# Nanobody design against a YcfA family protein

The target is a YcfA family protein from Cyanophyceae.

Target sequence: MSKLKKLIKQFLNRPPEVKFEDLRLLLEAFGFEEKRSKGSHHSFRDSQGRTVTVPKKGGQKVKGVYVQQIIDLLNLEEWSDEDTESEEETD

Starting nanobody, numbered sequentially along the chain: QVQLQESGGGLVQAGGSLRVSCAASGRTVSDYSMAWFRQAPGKEREFLAAMNPKGRTYYGDSVRGRFTISRDYAKNSVDLQLDGLRPEDTAVYYCAAIQGTIDEDNPDLYDYWGQGTQVTVSS

Co-folded model of the target and the binder:
């Protein structure tokens, strides 16, 4: 299973929280880049102009309410390797 | 570009109801999260409710159970049903749109705003 596929499965499990690093890696795999912080939040933006914000409060963890927003935004429930053109799938 | 136009504000007695509507024009807003805020004189804009493109809803704590957000994709509109109105609900009600995650705390992150509709609740 690719690293991206593992990240997507982690989010789809809807954990009560996730590591900020995992959220960042997932967003970057979908073409988001972290932008200059606006006070209390990390901000990410993609080439389409989509914006993701998550609070800096909570340190290295991100609460599950943001996990559901990311699932919806990135269409993770309908994701396939074809959508990102990832070629790797390990058993 | 997206242009937002609120309507449905007015004067209503305490305990009454109003429905405010946000019509969108320009690009389709099917990819946008739509939110309602309000602002009373001398106060900051307060988040009320939002709906993402998949229809998932979010409510501010102060209005949970009293206000209901709904969306009509065919009309490109988002409505907020205001029930159980109180004098402290008197404010200008604003519609906003963002392509991305909903943010309750940072109104400045929203890409588009309407001009607002006044809701006045008499005692």
């Amino acid at each position: 299973m690719s690293k991206l596929k593992k990240l997507i499965k982690q989010f789809l499990n809807r954990p009560p929280e996730v590591k900020f690093e995992d959220l960042r890696l997932l967003l970057e795999a979908f073409g988001f880049e972290e932008k200059r912080s606006k006070g209390s939040h990390h901000s990410f933006r993609d080439s389409q102009g989509r914006t993701v914000t998550v609070p800096k409060k909570g340190g290295q963890k991100v609460k599950g309410v943001y996990v559901q927003q990311i699932i919806d935004l990135l269409n993770l429930e309908e994701w396939s390797d074809e959508d990102t053109e990832s070629e790797e799938e390990t058993d | 570009q997206v242009q937002l136009q609120e309507s449905g504000g007015g004067l209503v007695q305490a305990g009454g109801s109003l429905r405010v509507s946000c019509a969108a024009s320009g690009r389709t807003v099917s990819d946008y999260s739509m939110a309602w805020f309000r602002q009373a004189p001398g106060k900051e804009r307060e988040f009320l409710a939002a709906m993402n493109p998949k229809g998932r809803t979010y409510y501010g704590d102060s209005v949970r159970g009293r206000f209901t957000i709904s969306r009509d994709y065919a009309k490109n509109s988002v409505d907020l049903q205001l029930d159980g109105l109180r004098p402290e609900d008197t404010a200008v009600y604003y519609c906003a749109a963002i392509q991305g995650t909903i943010d309750e705390d940072n109104p400045d992150l929203y890409d588009y705003w309407g001009q607002g509709t006044q809701v006045t609740v008499s005692s």

All structures and binding changes here come from computer modelling, not from measurement.

## CDR3 and CDR2 against the target's strands and helix

The G100N, N106G variant is predicted to be a far weaker binder than the starting design, which is the initial template. Binder G100, in CDR3, only grazes target T51 and L73, while binder N106, in the same loop, hydrogen bonds to target H41. The variant cannot be placed reliably on the target. A side chain at 100 may crowd the interface, and glycine at 106 cannot keep the side-chain bond, but the two effects cannot be separated.

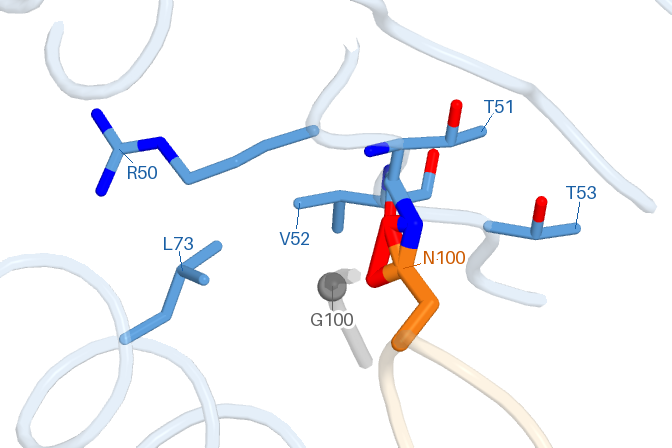
G100N near target R50, T51, V52, T53 and L73, with the old side chain gray, the new one orange and target residues blue. The close-ups each come from a single predicted structure, whose polar contacts are dashed; the text counts only contacts that most of the models share.

Introduce R56K and what you get is a steep decline in predicted binding. The binder's CDR2 arginine rests against target Q68 and forms a salt bridge with target D72, whereas lysine hardly reaches either. Both residues are positive, so the site probably depends on arginine's longer reach and broad guanidinium group as well as its charge.

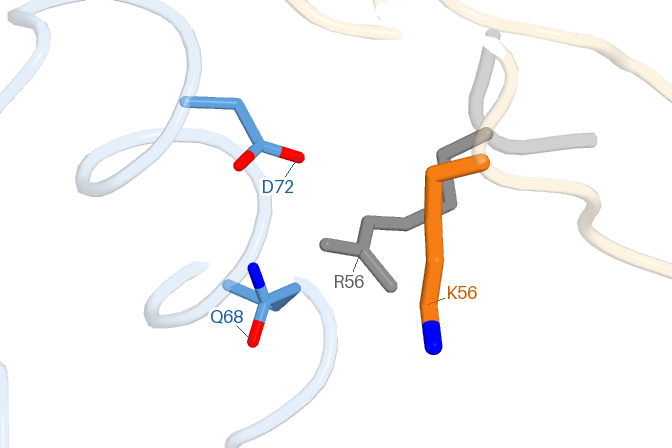
R56K beside target Q68 and D72.

Under G100F and D105P, the modelled affinity drops sharply. In the template's CDR3, G100 lightly touches target T51 and L73, and D105 brushes target H41. No dependable pose emerges for the variant. The phenyl ring may not fit, or proline may bend the loop out of shape.

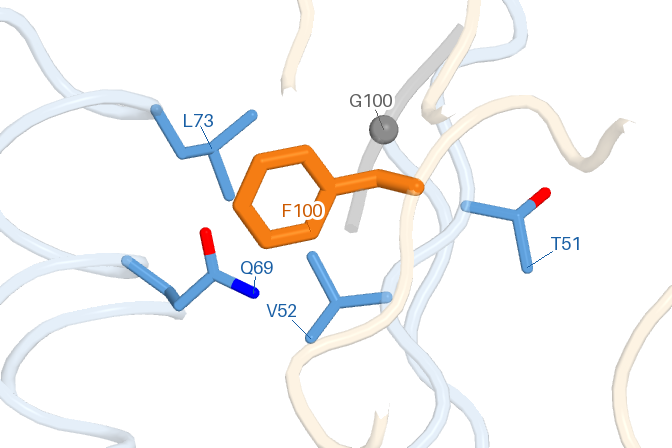
G100F among target T51, V52, Q69 and L73.

The N52Q variant is expected to be a weaker binder than the template. Binder N52, in CDR2, hydrogen bonds to target D72, but glutamine instead lies against target Q69 and bonds to it. In CDR3, D103 takes over from N106 as the partner of target H41. The extra methylene seems to carry the amide away from D72, and Q69 appears to be a poorer substitute.

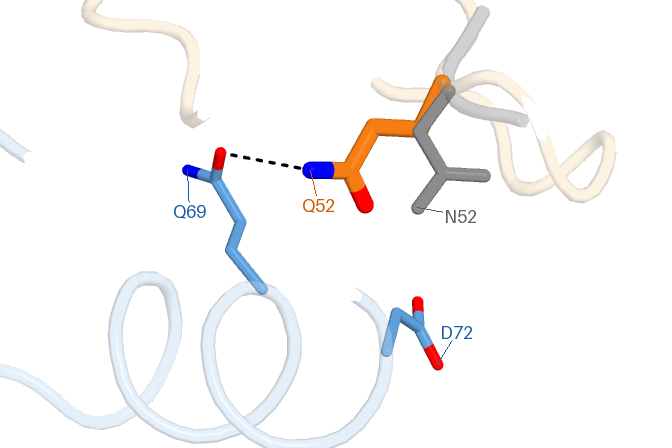
N52Q with target Q69 and D72.

## The CDR3 backbone, its flanks and CDR2

Introduce Q99H and L109H together and you get an improvement in predicted binding. At CDR3 position 99, histidine does what glutamine did, leaning on target R50 and pairing backbone to backbone with target T51. At 109, leucine only touches target T53, whereas histidine covers T51 too and hydrogen bonds to T53. A flat, polar ring plausibly suits these threonines, which offer both methyl and hydroxyl groups.

Nearby, binder I98 comes against target T51, and binder T101 loses its bond to the target T53 backbone. Binder D103 picks up the bond to target H41, while N106 now just rests against that residue. This variant becomes the template.

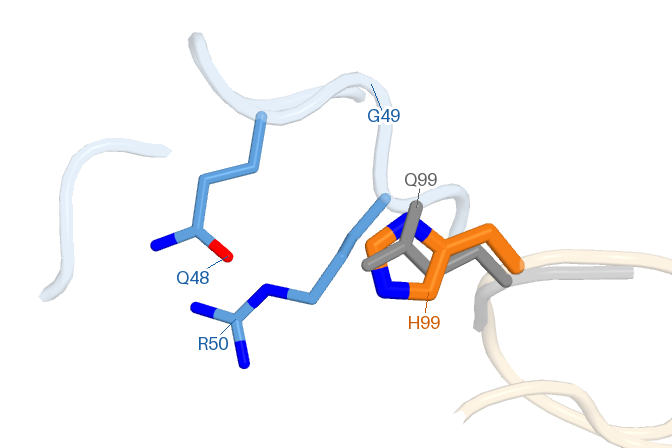
Q99H next to target Q48, G49 and R50.

Under I102H, the computed affinity falls a long way. Binder I102, in CDR3, hydrogen bonds to target Q69 through its backbone, and with histidine there the model finds no convincing placement. Histidine has the same backbone groups, so the old contact does not explain the loss. The branched, nonpolar side chain may help to shape the loop.

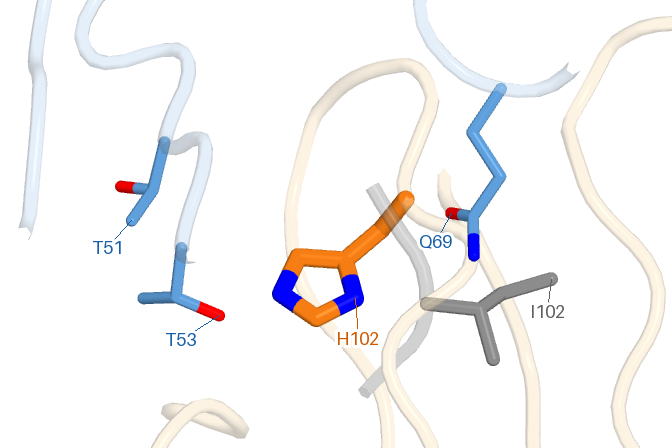
I102H laid onto the template's pose, with target T51, T53 and Q69.

The H99Q variant, which restores the original glutamine, is about equal to the template in predicted binding. Both residues lie against target R50 and pair with the T51 backbone. Binder T101 regains its bond to the target T53 backbone, and binder N106 slips off target H41. Since this variant differs from the start only by L109H, that swap probably accounts for the earlier gain. The template keeps H99.

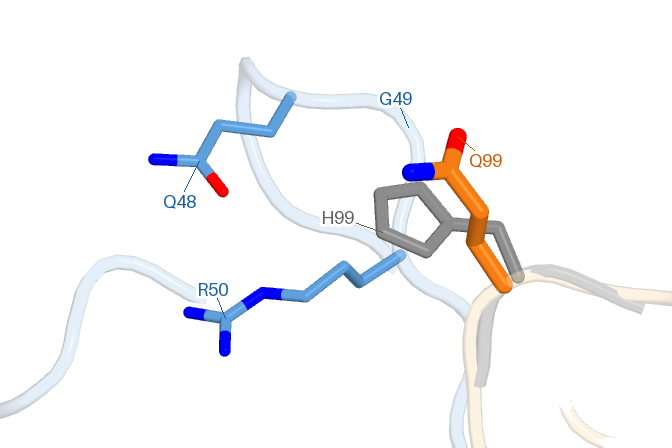
H99Q next to target Q48, G49 and R50.

Introduce Y58V and there is no real shift in modelled binding. The CDR2 tyrosine covers target V65 and Q69 on the helix, while valine only skims Q69. CDR3 adjusts, with I102 settling against target Q69, D105 bonding to target Y66 and H109 reaching target V52. Meanwhile, binder T101 loses an extra bond to the target T51 backbone, and binder D103 its bond to target H41. The new contacts may offset the missing ring, and the template stays as it is.

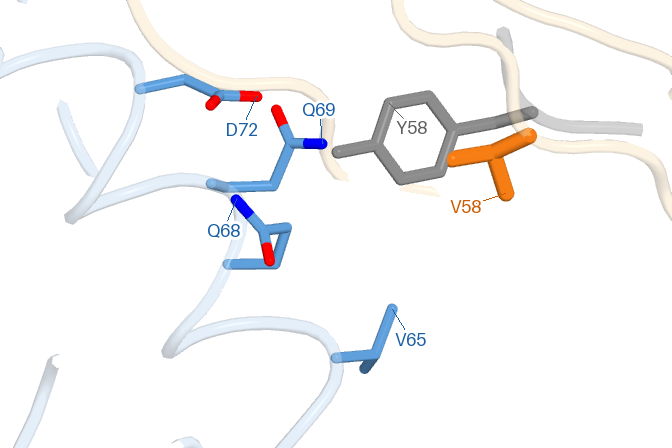
Y58V facing target V65, Q68, Q69 and D72.

Under D105E and H109F, the predicted affinity hardly moves. The longer acid at binder position 105 rests against target H41, which aspartate only brushed. Phenylalanine at 109 lies on target H41 and T53, giving up histidine's contact with T51 and its hydrogen bond to T53. Binder T101 moves a bond from the target T51 backbone to that of T53. A ring at 109 may matter more than its hydrogen bond, though E105 could be masking a loss. Neither swap is kept.

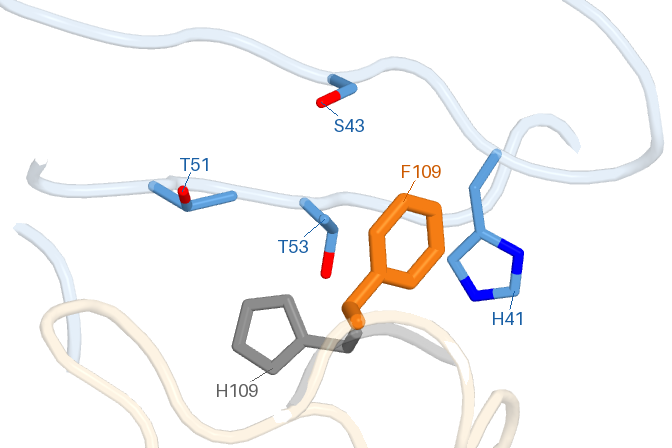
H109F with target H41, S43, T51 and T53.

The R56K, G100A variant is predicted to be a much weaker binder than the template. It replaces both the CDR2 arginine that bridges to target D72 and the CDR3 glycine close to target T51 and L73, and it has no trustworthy pose. R56K was already very costly alone, so the result says little about alanine at 100.

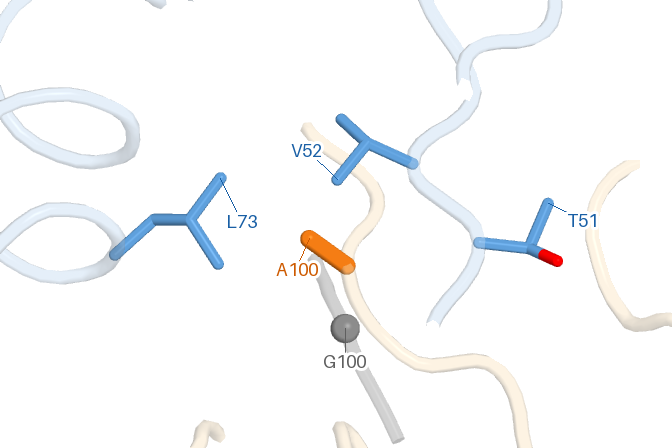
G100A near target T51, V52 and L73.

## CDR3 between target H41 and the helix

Introduce N106L and the result is an improvement in computed binding. In the template, this CDR3 asparagine lies against target H41 without hydrogen bonding to it. Leucine keeps the contact, and its nonpolar surface probably suits the ring better than an amide with no partner there.

The loop also rearranges. Binder D108 gains a salt bridge to target K38, binder D103 loses its bonds to target H41 and T53, and binder T101 shifts a bond from the target T51 backbone to that of T53. The variant, carrying H99, L106 and H109, becomes the template.

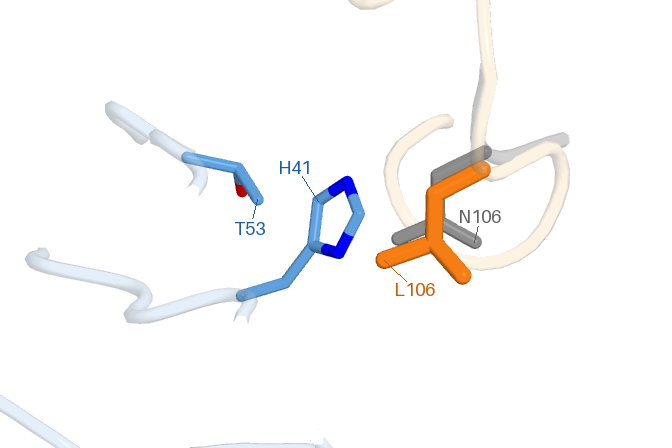
N106L beside target H41 and T53.

Under T101L and I102L, the expected affinity moves steeply downward. Binder T101 pairs with the target T51 backbone, touches target V52 and Q69, and bonds to the target T53 backbone. Leucine adds contact with target I70 and L73 but cannot make the T53 bond. At 102, the backbone bond to target Q69 survives.

Binder H99 gains contact with target Q48, but binder I98 and H109 leave target T51, and the salt bridge from binder D108 to target K38 breaks. Reaching more hydrophobic surface seems to displace the rest of CDR3, though either swap could be responsible.

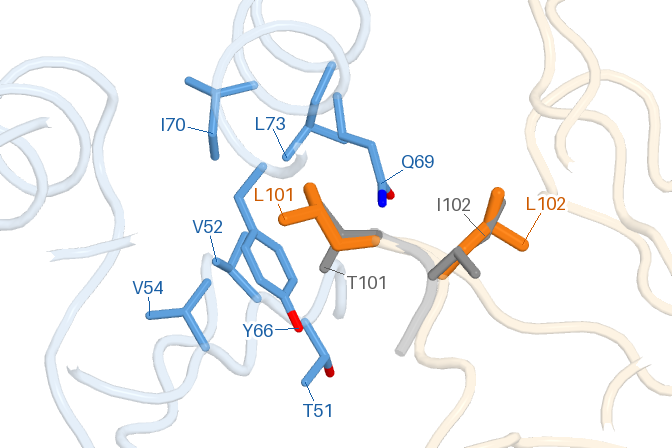
T101L and I102L with target T51, V52, Q69, I70 and L73.

The L106D variant is a weaker binder than the template in the model. Aspartate touches target H41 just as leucine does, so the contacts alone do not account for the decline. A likely reason is the cost of stripping water from a carboxylate that gains no bond in return.

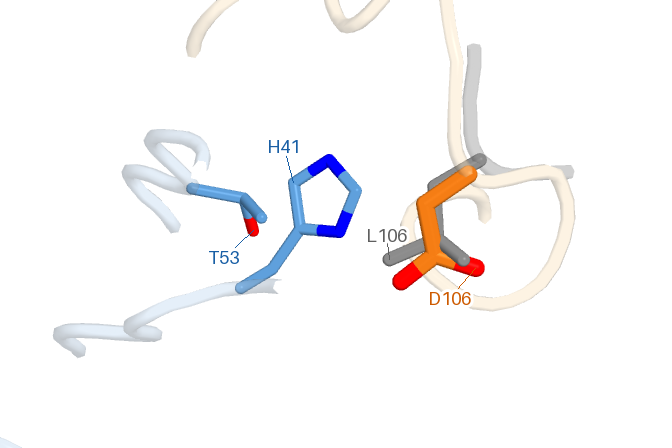
L106D beside target H41 and T53.

Introduce D105E and L106Y and you get essentially no shift in predicted binding. Binder D105 only grazes target H41, whereas glutamate reaches target K57 and forms a salt bridge. Tyrosine at 106 takes leucine's place against target H41. Binder D108 loses its bridge to target K38, and binder T101 moves a bond from the target T53 backbone back to that of T51. One salt bridge may simply replace the other, and the template is unchanged.

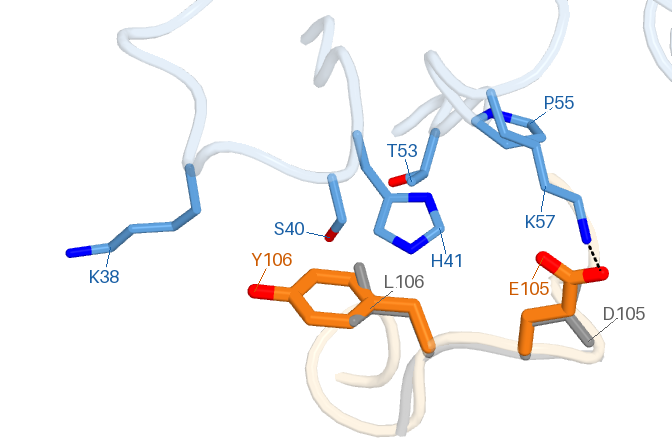
L106Y and D105E with target K38, H41, T53 and K57.

## Both loops, from the helix to the strands

Under P53F and G100W, the modelled affinity falls heavily. Binder P53, in CDR2, has no lasting contact with the target, and binder G100 only skims target T51 and L73. The variant does not settle into a credible pose. Tryptophan may be too large for that space, or losing the proline may reshape CDR2.

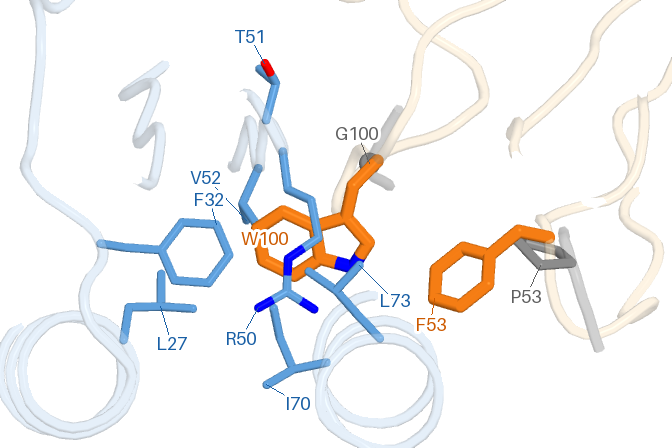
G100W and P53F laid onto the template's pose, with target R50, T51, V52, I70 and L73.

The G100A, I102V variant is computed to be a far weaker binder than the template. These CDR3 swaps merely add a methyl group near target T51 and L73 and remove one from the residue whose backbone bonds to target Q69. Even so, the pose becomes uncertain. This stretch seems to need a very exact fit, although neither swap can be singled out.

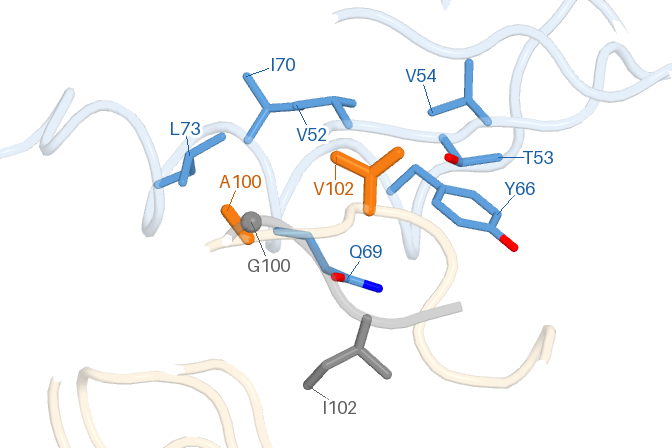
I102V and G100A laid onto the template's pose, with target V52, T53, Q69, I70 and L73.

Introduce R56Q and what you get is a decline in predicted binding. The shorter, neutral glutamine gives up arginine's contact with target Q68 and its salt bridge to D72, which it now scarcely touches. A new contact between binder L106 and target K38 does not make up for this. Together with the lysine result, this suggests that the site needs both reach and charge.

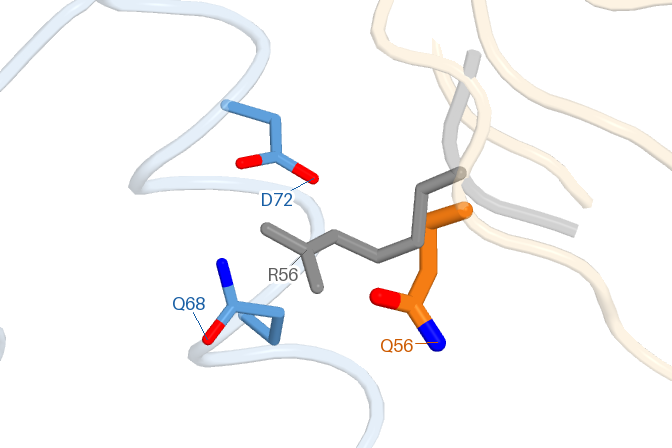
R56Q beside target Q68 and D72.

Under L106F, the computed affinity stays about level. The binder's new ring spreads over target K38 and T53 as well as H41, while binder T101 loses its bond to the target T53 backbone. Covering H41 with a nonpolar surface appears to be enough, with no net gain from more bulk. Leucine stays in the template.

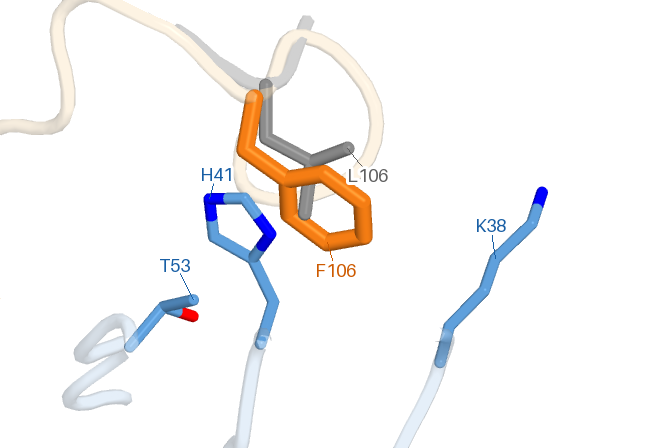
L106F with target K38, H41 and T53.

The K54T, Y58L variant is predicted to be a weaker binder than the template. In CDR2, threonine at 54 still touches target D72 but lacks lysine's hydrogen bond to target N75. Leucine at 58 makes no consistent contact, whereas tyrosine covers target V65 and Q69.

Binder R56, T101 and I102 press closer to target D72, L73 and Q69, respectively, and T101 loses its bond to the target T53 backbone. Because valine is tolerated at 58, losing the lysine is a plausible cause, but leucine need not behave like valine.

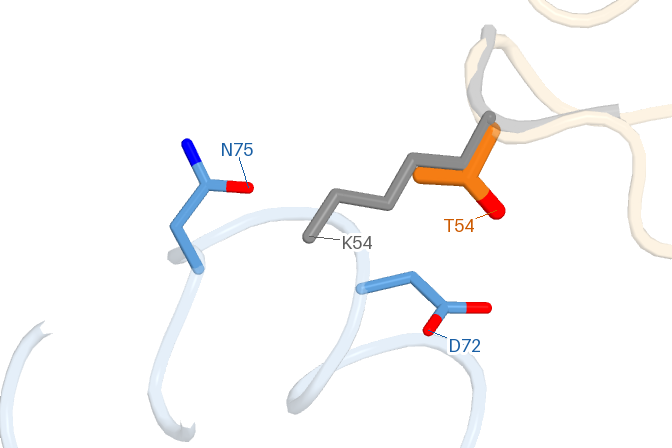
K54T beside target D72 and N75.

## The whole interface

The best design carries Q99H, N106L and L109H. It is predicted to bind better than the starting nanobody, and its modelled interface is moderately confident.

Final sequence: QVQLQESGGGLVQAGGSLRVSCAASGRTVSDYSMAWFRQAPGKEREFLAAMNPKGRTYYGDSVRGRFTISRDYAKNSVDLQLDGLRPEDTAVYYCAAIHGTIDEDLPDHYDYWGQGTQVTVSS

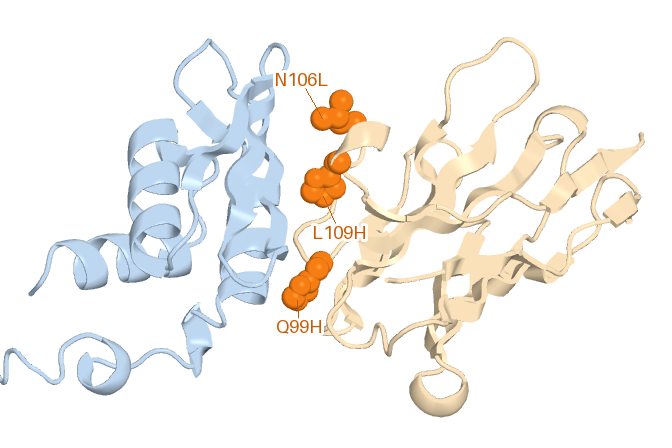
The final complex, with the target pale blue, the binder pale orange and the side chains that differ from the start as orange spheres.

On the target's helix, the predictions favor a CDR2 gathered around D72. That means the short amide of N52 and arginine at 56, where neither lysine nor glutamine substitutes. K54, which also reaches target N75, is worth keeping, while position 58 accepts tyrosine or valine.

Along the target's strand, they favor a CDR3 that pairs with the T51 backbone through positions 99 and 101. Glutamine and histidine both serve at 99, but G100, T101 and I102 are best left alone. Every variant that alters this stretch is predicted to bind far more weakly, although only I102H shows this as a single swap.

Further along CDR3, the predictions favor a nonpolar side chain at 106 against target H41, with leucine sufficient and aspartate to be avoided. At 109, they favor a flat ring such as histidine over target T51 and T53. Binder D108 and D111 complete the modelled interface with salt bridges to target K38 and R45, though neither position is tested by a swap.